Engineer: The target is acylphosphatase from Oenococcus: MSLSKKIKDLLHNQPPKTENQDDPAAAISGDGLVRFHLLFSGRVQQVGFRYEAQQLAITLKLTGWVKNLFNGQVEMEIQGQPEKIESLINQLSTVGWIRIDRVERQQLPVDRQEKQFIVTG

The starting design is a 75-residue minibinder: NNNTEEYDTPESRRMLRKLKRLAIRLMDQGVSGEEIVDIAVEILNKKYPDDPHMRDYLSDHIAAYIHREEKRRAQ

In silico complex, binder last:
């Protein structure tokens, strides 16, 4: 199975919850930017996930934030070119002790004032 | 919201240095990076049983360090 197909399978979630549906306003961005809310499940805490995500976002010119949730998931909002967001998720999955079992996503409106990617919790 | 700079303290830097030295010694003995990460997390869970934010801060930093060191040695 190709890595691209594996990533698509990881992003192919259960039927979407109503709270996680894409925001139609986000789809009207004309400069190719998208923004996603992501929830990562698996072995994603205490394994360098947030630090690696921040370093990758700097390199890939993505903005947003990432934090640990008390339930063991990692929550992220991430914004930029869609292929760069896919690249970030792909590269995170290559770290040997990070295991991403599921990614839930919802598209959000772009925030054109956002300039950095920060670890917020 | 936690600010990660809040946990960048003299104590956490000392602990991180100790974990880095341990990681290097274990790598030199042929222990896998995944096993070293598990060992470091166990140490942090025992050292900081009531401080999940310090555990998260230190475990993220040591795991990232081990990842970079493995990549450096593989080249």
């Amino acid at each position: 199975m190709s890595l691209s197909k594996k990533i698509k399978d990881l992003l192919h979630n259960q039927p979407p919850k109503t709270e996680n549906q894409d925001d139609p306003a986000a789809a009207i961005s004309g400069d190719g930017l998208v923004r996603f809310h992501l929830l990562f499940s698996g072995r994603v805490q205490q394994v360098g996930f947030r630090y690696e995500a921040q370093q990758l976002a700097i390199t890939l010119k993505l903005t947003g934030w990432v934090k640990n949730l008390f339930n063991g998931q990692v929550e992220m909002e991430i914004q930029g070119q869609p292929e760069k967001i896919e690249s970030l998720i792909n590269q995170l999955s290559t770290v040997g002790w990070i295991r991403i079992d599921r990614v839930e996503r919802q598209q959000l409106p772009v925030d054109r004032q956002e300039k950095q990617f920060i670890v917020t919790g | 919201n936690n600010n990660t700079e809040e946990y960048d303290t003299p104590e956490s830097r000392r602990m991180l240095r100790k974990l880095k030295r341990l990681a290097i010694r274990l790598m030199d003995q042929g222990v896998s990076g995944e096993e070293i990460v598990d060992i470091a997390v166990e140490i942090l869970n025992k050292k900081y049983p009531d401080d999940p934010h310090m555990r998260d801060y230190l475990s993220d930093h040591i795991a990232a360090y081990i990842h970079r060191e493995e990549k450096r040695r593989a080249q």

Analyst: All structures and binding changes here are computed rather than measured, and reflect a model's prediction of each variant's interface.

Engineer: The first variant changes the binder's valine 37 to alanine. This helix 3 residue rests against the target's Trp97.

Analyst: The modelled interface deteriorates. Ala37 makes no lasting contact, and the binder's Glu70 also leaves Trp97. The smaller side chain probably gives that ring less support.

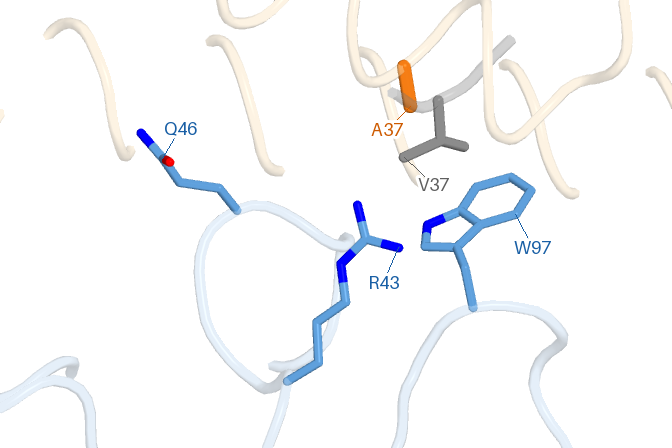
Valine 37 to alanine near the target's Arg43, Gln46 and Trp97, with old side chains gray, new ones orange and target residues blue. In every panel, a dashed line is a polar contact in that particular model; the description keeps to bonds found in a majority of the models.

Engineer: What about valine 37 to threonine, aspartate 56 to asparagine and aspartate 60 to tyrosine? In helix 4, Asp56 hydrogen-bonds to the target's Asn68, while Asp60 bonds to its Gly48 backbone and forms a salt bridge with its Arg50.

Analyst: Predicted binding is greatly reduced, and the binder cannot be placed reliably. Losing Asp60's charge is a plausible cause, though any of the mutations could contribute.

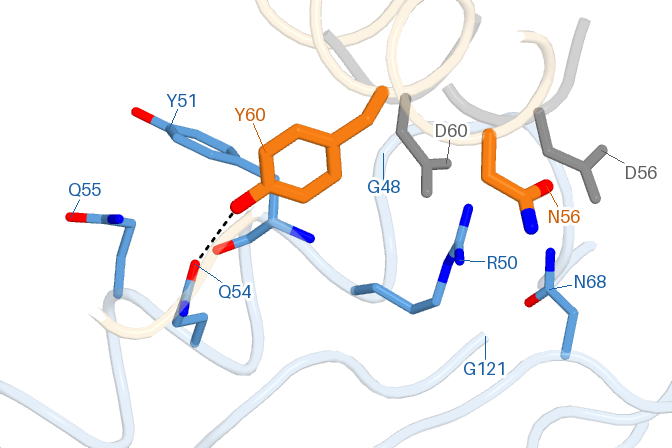
Aspartate 60 to tyrosine and aspartate 56 to asparagine, near the target's Gly48, Arg50 and Asn68.

Engineer: Next is threonine 4 to phenylalanine, in helix 1. The threonine only grazes the target's Val119.

Analyst: The modelled interface improves greatly, making this the best design so far. Phe4 lies against the target's Arg50, Tyr51 and Val119, and the binder's Asp56 and Asp60 gain contacts with Arg50. The ring probably covers nonpolar surface that threonine cannot reach.

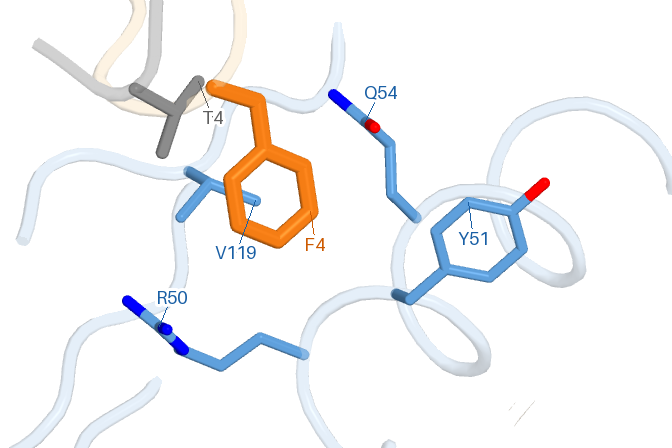
Threonine 4 to phenylalanine, near the target's Arg50, Tyr51 and Val119.

Engineer: On that design, consider asparagine 1 to tyrosine, valine 41 to glycine and alanine 64 to glycine. Asn1 brushes the target's Ile118 to Thr120, Val41 meets its Gln46, and Ala64 its Tyr51.

Analyst: Predicted binding is sharply reduced. Tyr1 and Gly41 hold no contact, and Gly64 only skims the target's Gly48. The glycines remove packing and may loosen their helices.

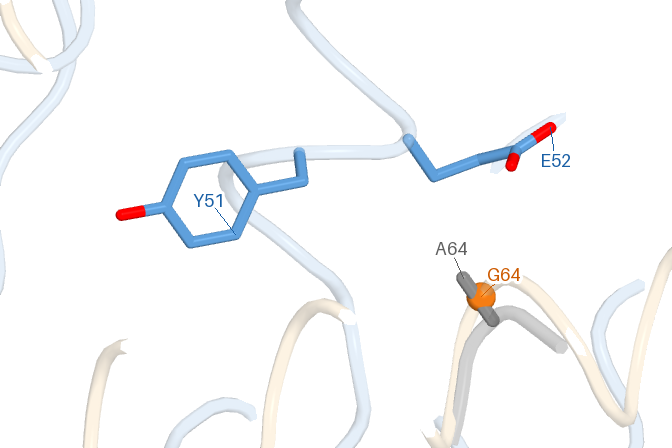
Alanine 64 to glycine, near the target's Tyr51 and Glu52.

Engineer: How about aspartate 60 to serine, isoleucine 66 to phenylalanine and arginine 68 to methionine? Asp60 holds the target's Gly48 and Arg50, Ile66 touches its Trp97, and Arg68 meets its Tyr51 and pairs with its Glu52.

Analyst: The modelled interface deteriorates severely, leaving no trustworthy arrangement. Removing the charges at both 60 and 68 may explain it, but the effects cannot be separated.

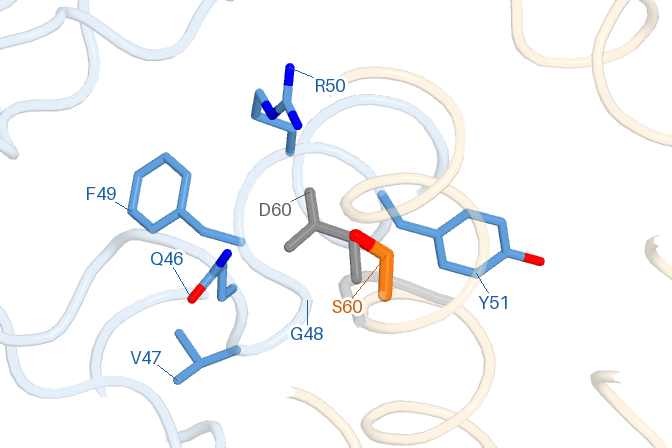
Aspartate 60 to serine, beside the target's Gln46 to Tyr51.

Engineer: Take asparagine 1 to methionine, valine 41 to threonine and serine 59 to alanine. Asn1 has only glancing contacts, while Val41 and Ser59 lean on the target's Gln46.

Analyst: Predicted binding is improved, and all three are carried forward. Met1 and Thr41 touch the target lightly, Ala59 stays against Gln46, and the binder's Asp56 gains a hydrogen bond to that glutamine. This bond may help, as may alanine's preference for helices.

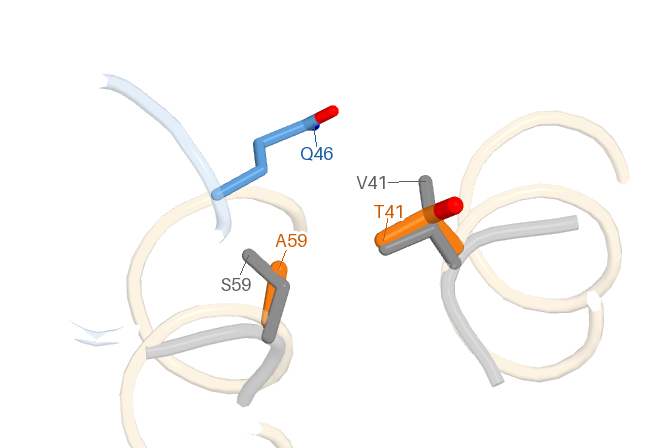
Serine 59 to alanine and valine 41 to threonine, around the target's Gln46.

Engineer: Now aspartate 56 to serine and alanine 64 to isoleucine. Asp56 hydrogen-bonds with the target's Gln46, Asn68 and Arg50, and Ala64 sits against its Tyr51.

Analyst: There is a large deterioration in the modelled interface. Ser56 loses those bonds. Ile64 reaches the target's Gly48, Tyr51 and Glu52, but the binder's Asp60 and Arg68 lose some packing. Serine may be too short, isoleucine too bulky, or both.

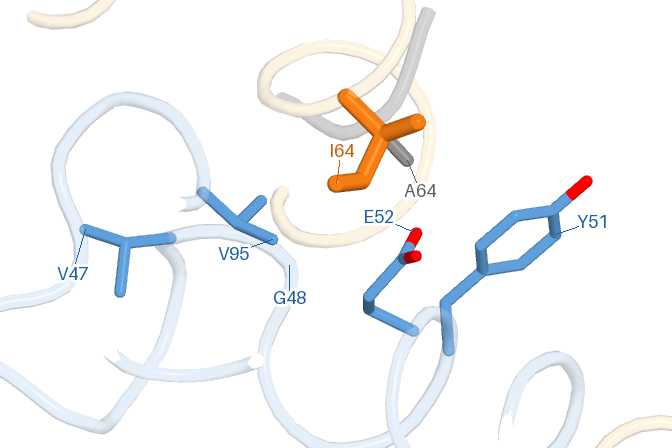
Alanine 64 to isoleucine, near the target's Gly48, Tyr51 and Glu52.

Engineer: And asparagine 2 to tryptophan with alanine 64 to tryptophan? Asn2 skims the target's Ile118 and Val119, and Ala64 touches its Tyr51.

Analyst: Predicted binding is much reduced. Trp2 makes little contact. Trp64 meets the target's Tyr51, Glu52 and Gln55, even hydrogen-bonding to Glu52, but the binder's Asn3 loses its backbone bond to the target's Val119, and contacts around Arg50 rearrange. The added bulk may shift the binder.

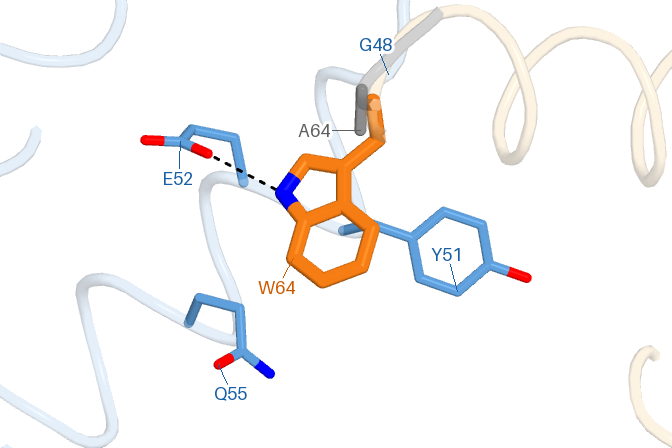
Alanine 64 to tryptophan, near the target's Tyr51, Glu52 and Gln55.

Engineer: Next come histidine 53 to aspartate and histidine 67 to tyrosine, in helix 4. His53 has no lasting contact, while His67 lies on the target's Val95 and Gly96, bonding to the latter's backbone.

Analyst: The modelled interface improves, so both join the best design so far. Tyr67 gives up that bond but extends onto the target's Trp97, and the binder's Asn45 gains a hydrogen bond to the target's Gln46. The larger ring probably suits this nonpolar loop, though Asp53 could help without touching the target.

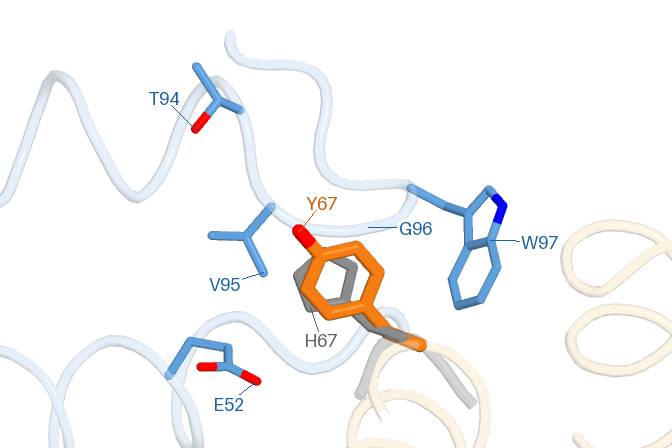
Histidine 67 to tyrosine, near the target's Val95, Gly96 and Trp97.

Engineer: What of asparagine 2 to glutamine, phenylalanine 4 to tyrosine and tyrosine 67 to valine? Asn2 now touches the target's Ile118, Phe4 its Arg50, Tyr51 and Val119, and Tyr67 its Val95 to Trp97.

Analyst: Predicted binding is reduced substantially. Tyr4 keeps its partners and adds a bond to Tyr51's backbone, but Gln2 makes only faint contacts and Val67 retains just Trp97. The binder's Asn3 also releases Val119. Weaker packing at both ends of the interface may be responsible.

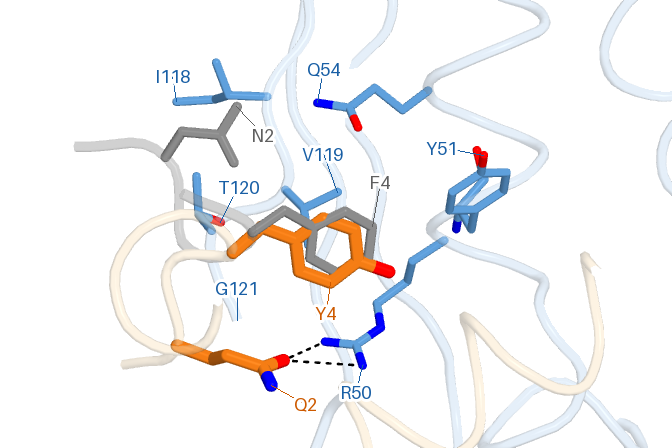
Phenylalanine 4 to tyrosine and asparagine 2 to glutamine, near the target's Arg50, Tyr51 and Ile118 to Gly121.

Engineer: What does phenylalanine 4 to lysine do alone, replacing the ring against the target's Arg50, Tyr51 and Val119?

Analyst: The modelled interface deteriorates greatly. Lys4 finds no stable partner, and the binder's Asn3 and Asp60 lose contacts too. A flexible positive side chain probably fits poorly on nonpolar surface beside an arginine.

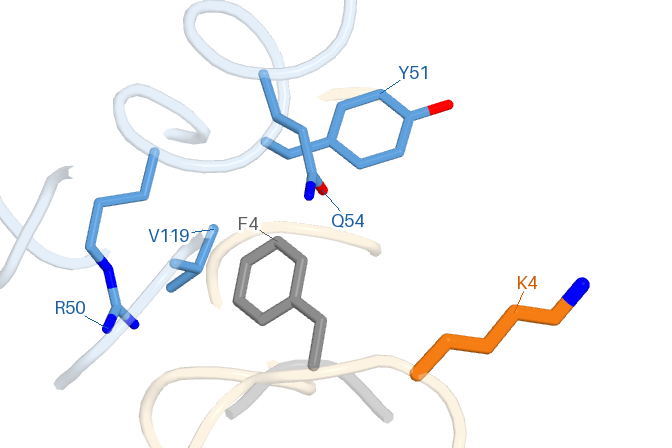
Phenylalanine 4 to lysine, near the target's Arg50, Tyr51 and Val119.

Engineer: Then there is glutamate 70 to valine. Glu70 just brushes the target's Trp97.

Analyst: Predicted binding is essentially unchanged, and the mutation is not kept. Val70 has no persistent contact, while the backbone of the binder's Ala63 gains a bond to Trp97. Position 70 seems peripheral.

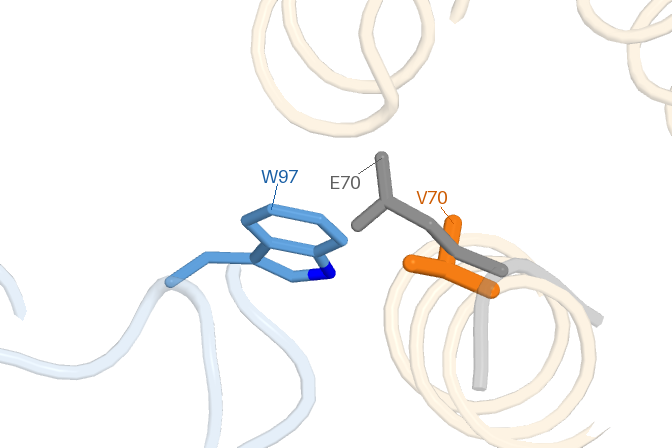
Glutamate 70 to valine, near the target's Trp97.

Engineer: Consider aspartate 38 to lysine, alanine 63 to valine and arginine 68 to phenylalanine. Asp38 pairs with the target's Arg43, Ala63 touches its Val47, and Arg68 pairs with its Glu52.

Analyst: The modelled interface deteriorates markedly. Val63 adds contact with the target's Trp97 and Phe68 rests on Glu52, but both salt bridges vanish, as does the one from the binder's Glu34 to Arg43. Lys38 makes no lasting contact, and Arg43 probably repels it.

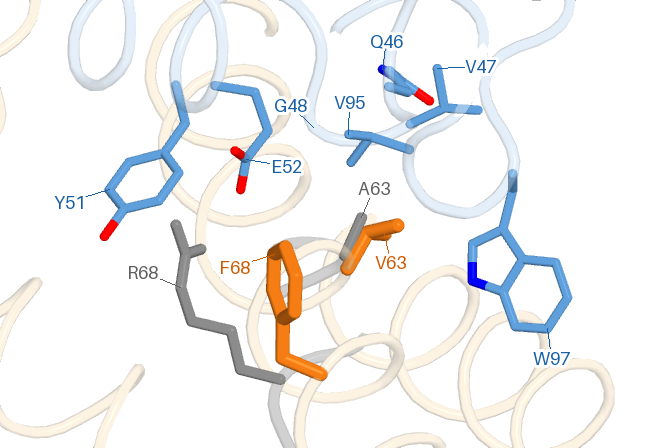
Alanine 63 to valine and arginine 68 to phenylalanine, near the target's Val47, Glu52 and Trp97.

Engineer: How about aspartate 60 to glutamine, histidine 61 to phenylalanine and alanine 63 to methionine? Asp60 now bonds to the target's backbone from Gln46 to Gly48 and pairs with its Arg50. His61 touches the target's Tyr51, and Ala63 its Val47.

Analyst: Predicted binding is drastically reduced, with no dependable placement. Every variant replacing Asp60 ends this way, suggesting that its short, charged side chain anchors the binder, although other mutations always accompany it.

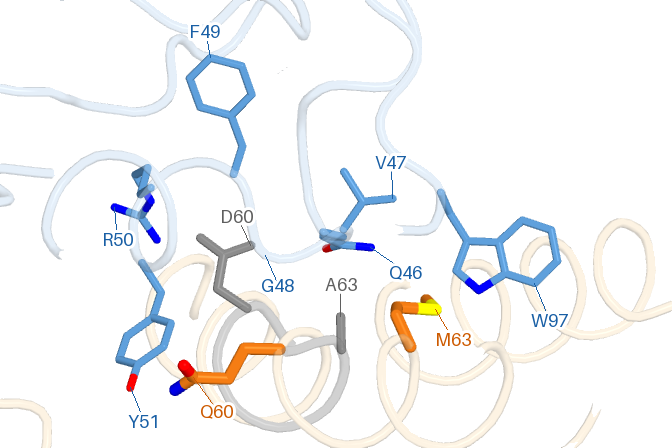
Aspartate 60 to glutamine and alanine 63 to methionine, near the target's Gln46 to Tyr51.

Engineer: Next, phenylalanine 4 to tyrosine with glycine 33 to tryptophan. Phe4 covers the target's Arg50, Tyr51 and Val119, while Gly33, in helix 3, grazes its Trp97.

Analyst: The modelled interface deteriorates considerably. Tyr4 bonds to Tyr51's backbone but leaves Arg50. Trp33 meets the target's Gly96 and Trp97, yet the binder's Glu34 and Asp38 lose their salt bridges to the target's Arg43. The tryptophan may displace helix 3.

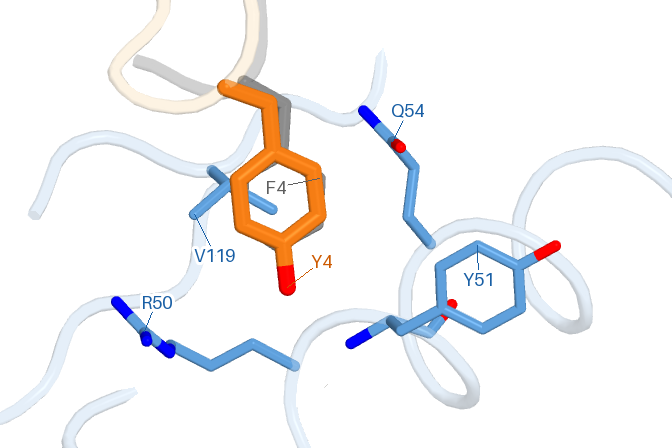
Phenylalanine 4 to tyrosine, near the target's Arg50, Tyr51 and Val119.

Engineer: What if phenylalanine 4 to tyrosine, at that same patch, comes with glutamate 34 to lysine and asparagine 45 to histidine? Glu34 pairs with the target's Arg43 and touches its Trp97, and Asn45 bonds to its Gln46.

Analyst: Predicted binding is reduced. Tyr4 keeps its packing and adds the backbone bond, but Lys34 puts positive charge beside Arg43, and His45 hardly reaches Gln46. Repulsion and lost hydrogen bonds are likely causes. Tyr4 never appears alone, so its own effect is uncertain.

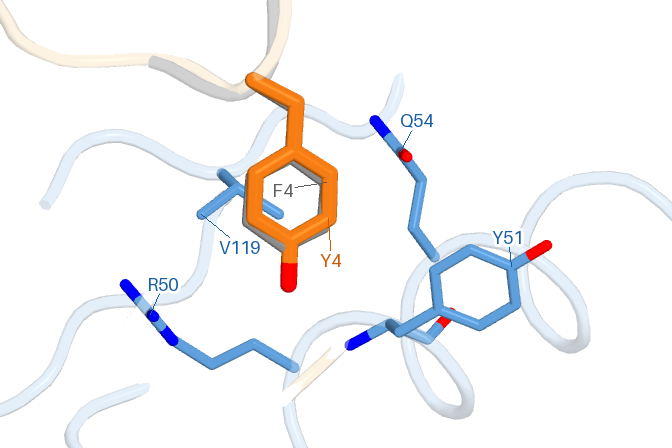
Phenylalanine 4 to tyrosine, with the target's Arg50, Tyr51, Gln54 and Val119.

Engineer: And glutamate 34 to methionine with valine 37 to alanine? Both old residues touch the target's Trp97, and Glu34 also pairs with its Arg43.

Analyst: Here the modelled interface deteriorates steeply. Both new residues still touch Trp97, but Met34 cannot form the salt bridge. That loss probably compounds the cost of Ala37, which was unfavorable alone in the starting design.

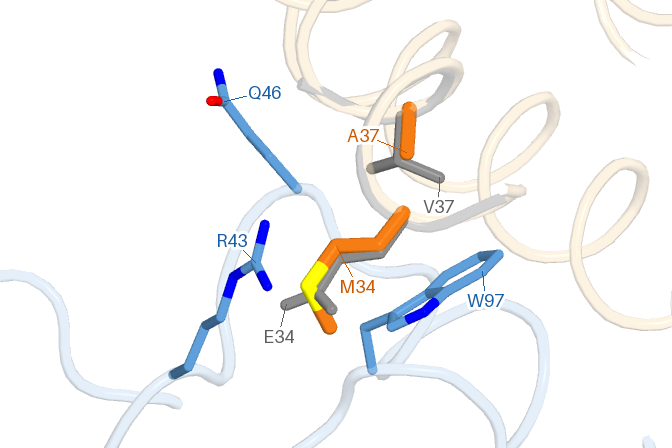
Glutamate 34 to methionine and valine 37 to alanine, near the target's Arg43 and Trp97.

Engineer: Take methionine 1 to glutamine and glutamate 34 to aspartate. Met1 skims the target's Val119, and Glu34 engages its Arg43 and Trp97.

Analyst: Predicted binding stays about the same, so neither is kept. Gln1 remains marginal, and Asp34 preserves the salt bridge and packing. Charge seems to matter more than length at 34.

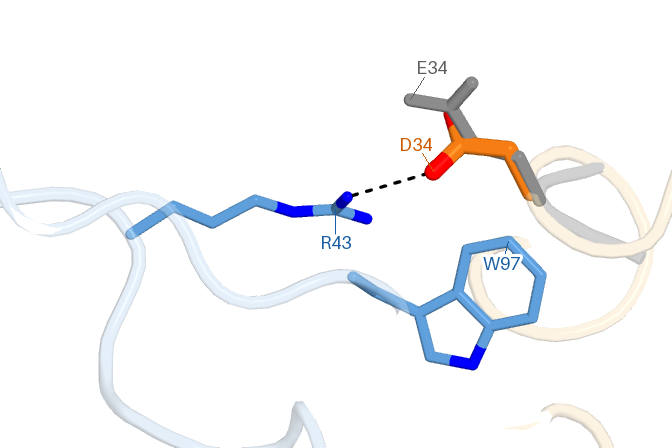
Glutamate 34 to aspartate, near the target's Arg43 and Trp97.

Engineer: What about phenylalanine 4 to glutamate, tyrosine 67 to arginine and glutamate 70 to alanine? Phe4 covers the target's Arg50, Tyr51 and Val119, Tyr67 covers its Val95 to Trp97, and Glu70 grazes Trp97.

Analyst: Predicted binding is heavily reduced. Glu4 only brushes the target's Gln54, and Ala70 holds no contact. Arg67 keeps Val95 and Trp97 and pairs with the target's Glu52, but this apparently cannot offset losing the aromatic rings.

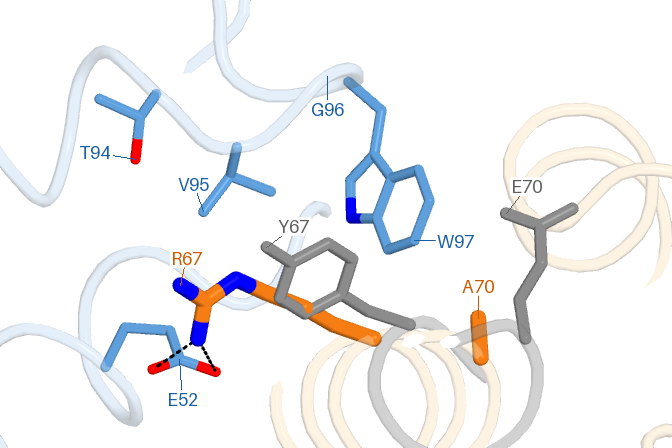
Tyrosine 67 to arginine and glutamate 70 to alanine, near the target's Glu52, Val95 and Trp97.

Engineer: Which design is best overall?

Analyst: The one carrying Met1, Phe4, Thr41, Asp53, Ala59 and Tyr67, whose modelled interface is confident and greatly improved over the start: MNNFEEYDTPESRRMLRKLKRLAIRLMDQGVSGEEIVDIATEILNKKYPDDPDMRDYLADHIAAYIYREEKRRAQ

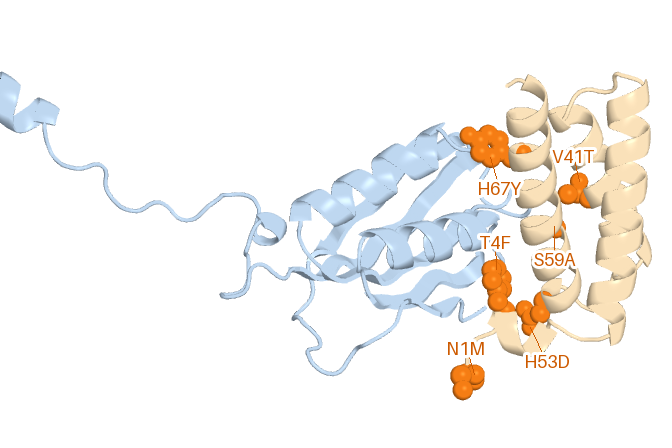
The final complex, with the target pale blue, the binder pale orange and side chains that differ from the start as orange spheres.

Engineer: What does this target want from a binder?

Analyst: The predictions favor phenylalanine at binder position 4, against the target's Arg50, Tyr51 and Val119, the clearest gain from a single mutation. They also favor nonpolar cover for the target's Trp97, supplied by the binder's Val37, Ile66 and Tyr67.

The polar contacts appear to center on the binder's Asp60, which holds the target's Gln46 to Gly48 backbone and Arg50, supported by hydrogen bonds from the binder's Asp56. Acids at binder positions 34 and 38 suit the target's Arg43, and arginine at 68 suits its Glu52. Binder positions 1 and 70 seem tolerant.

The predictions argue against charge at binder position 4, shrinking Val37, replacing Asp60, or bringing lysine near the target's Arg43. Glycine at 41 and 64, and extra bulk at 33, 63 and 64, also look unfavorable, though that evidence comes only from combined mutations. Added contacts tend not to help when established salt bridges and backbone bonds are lost.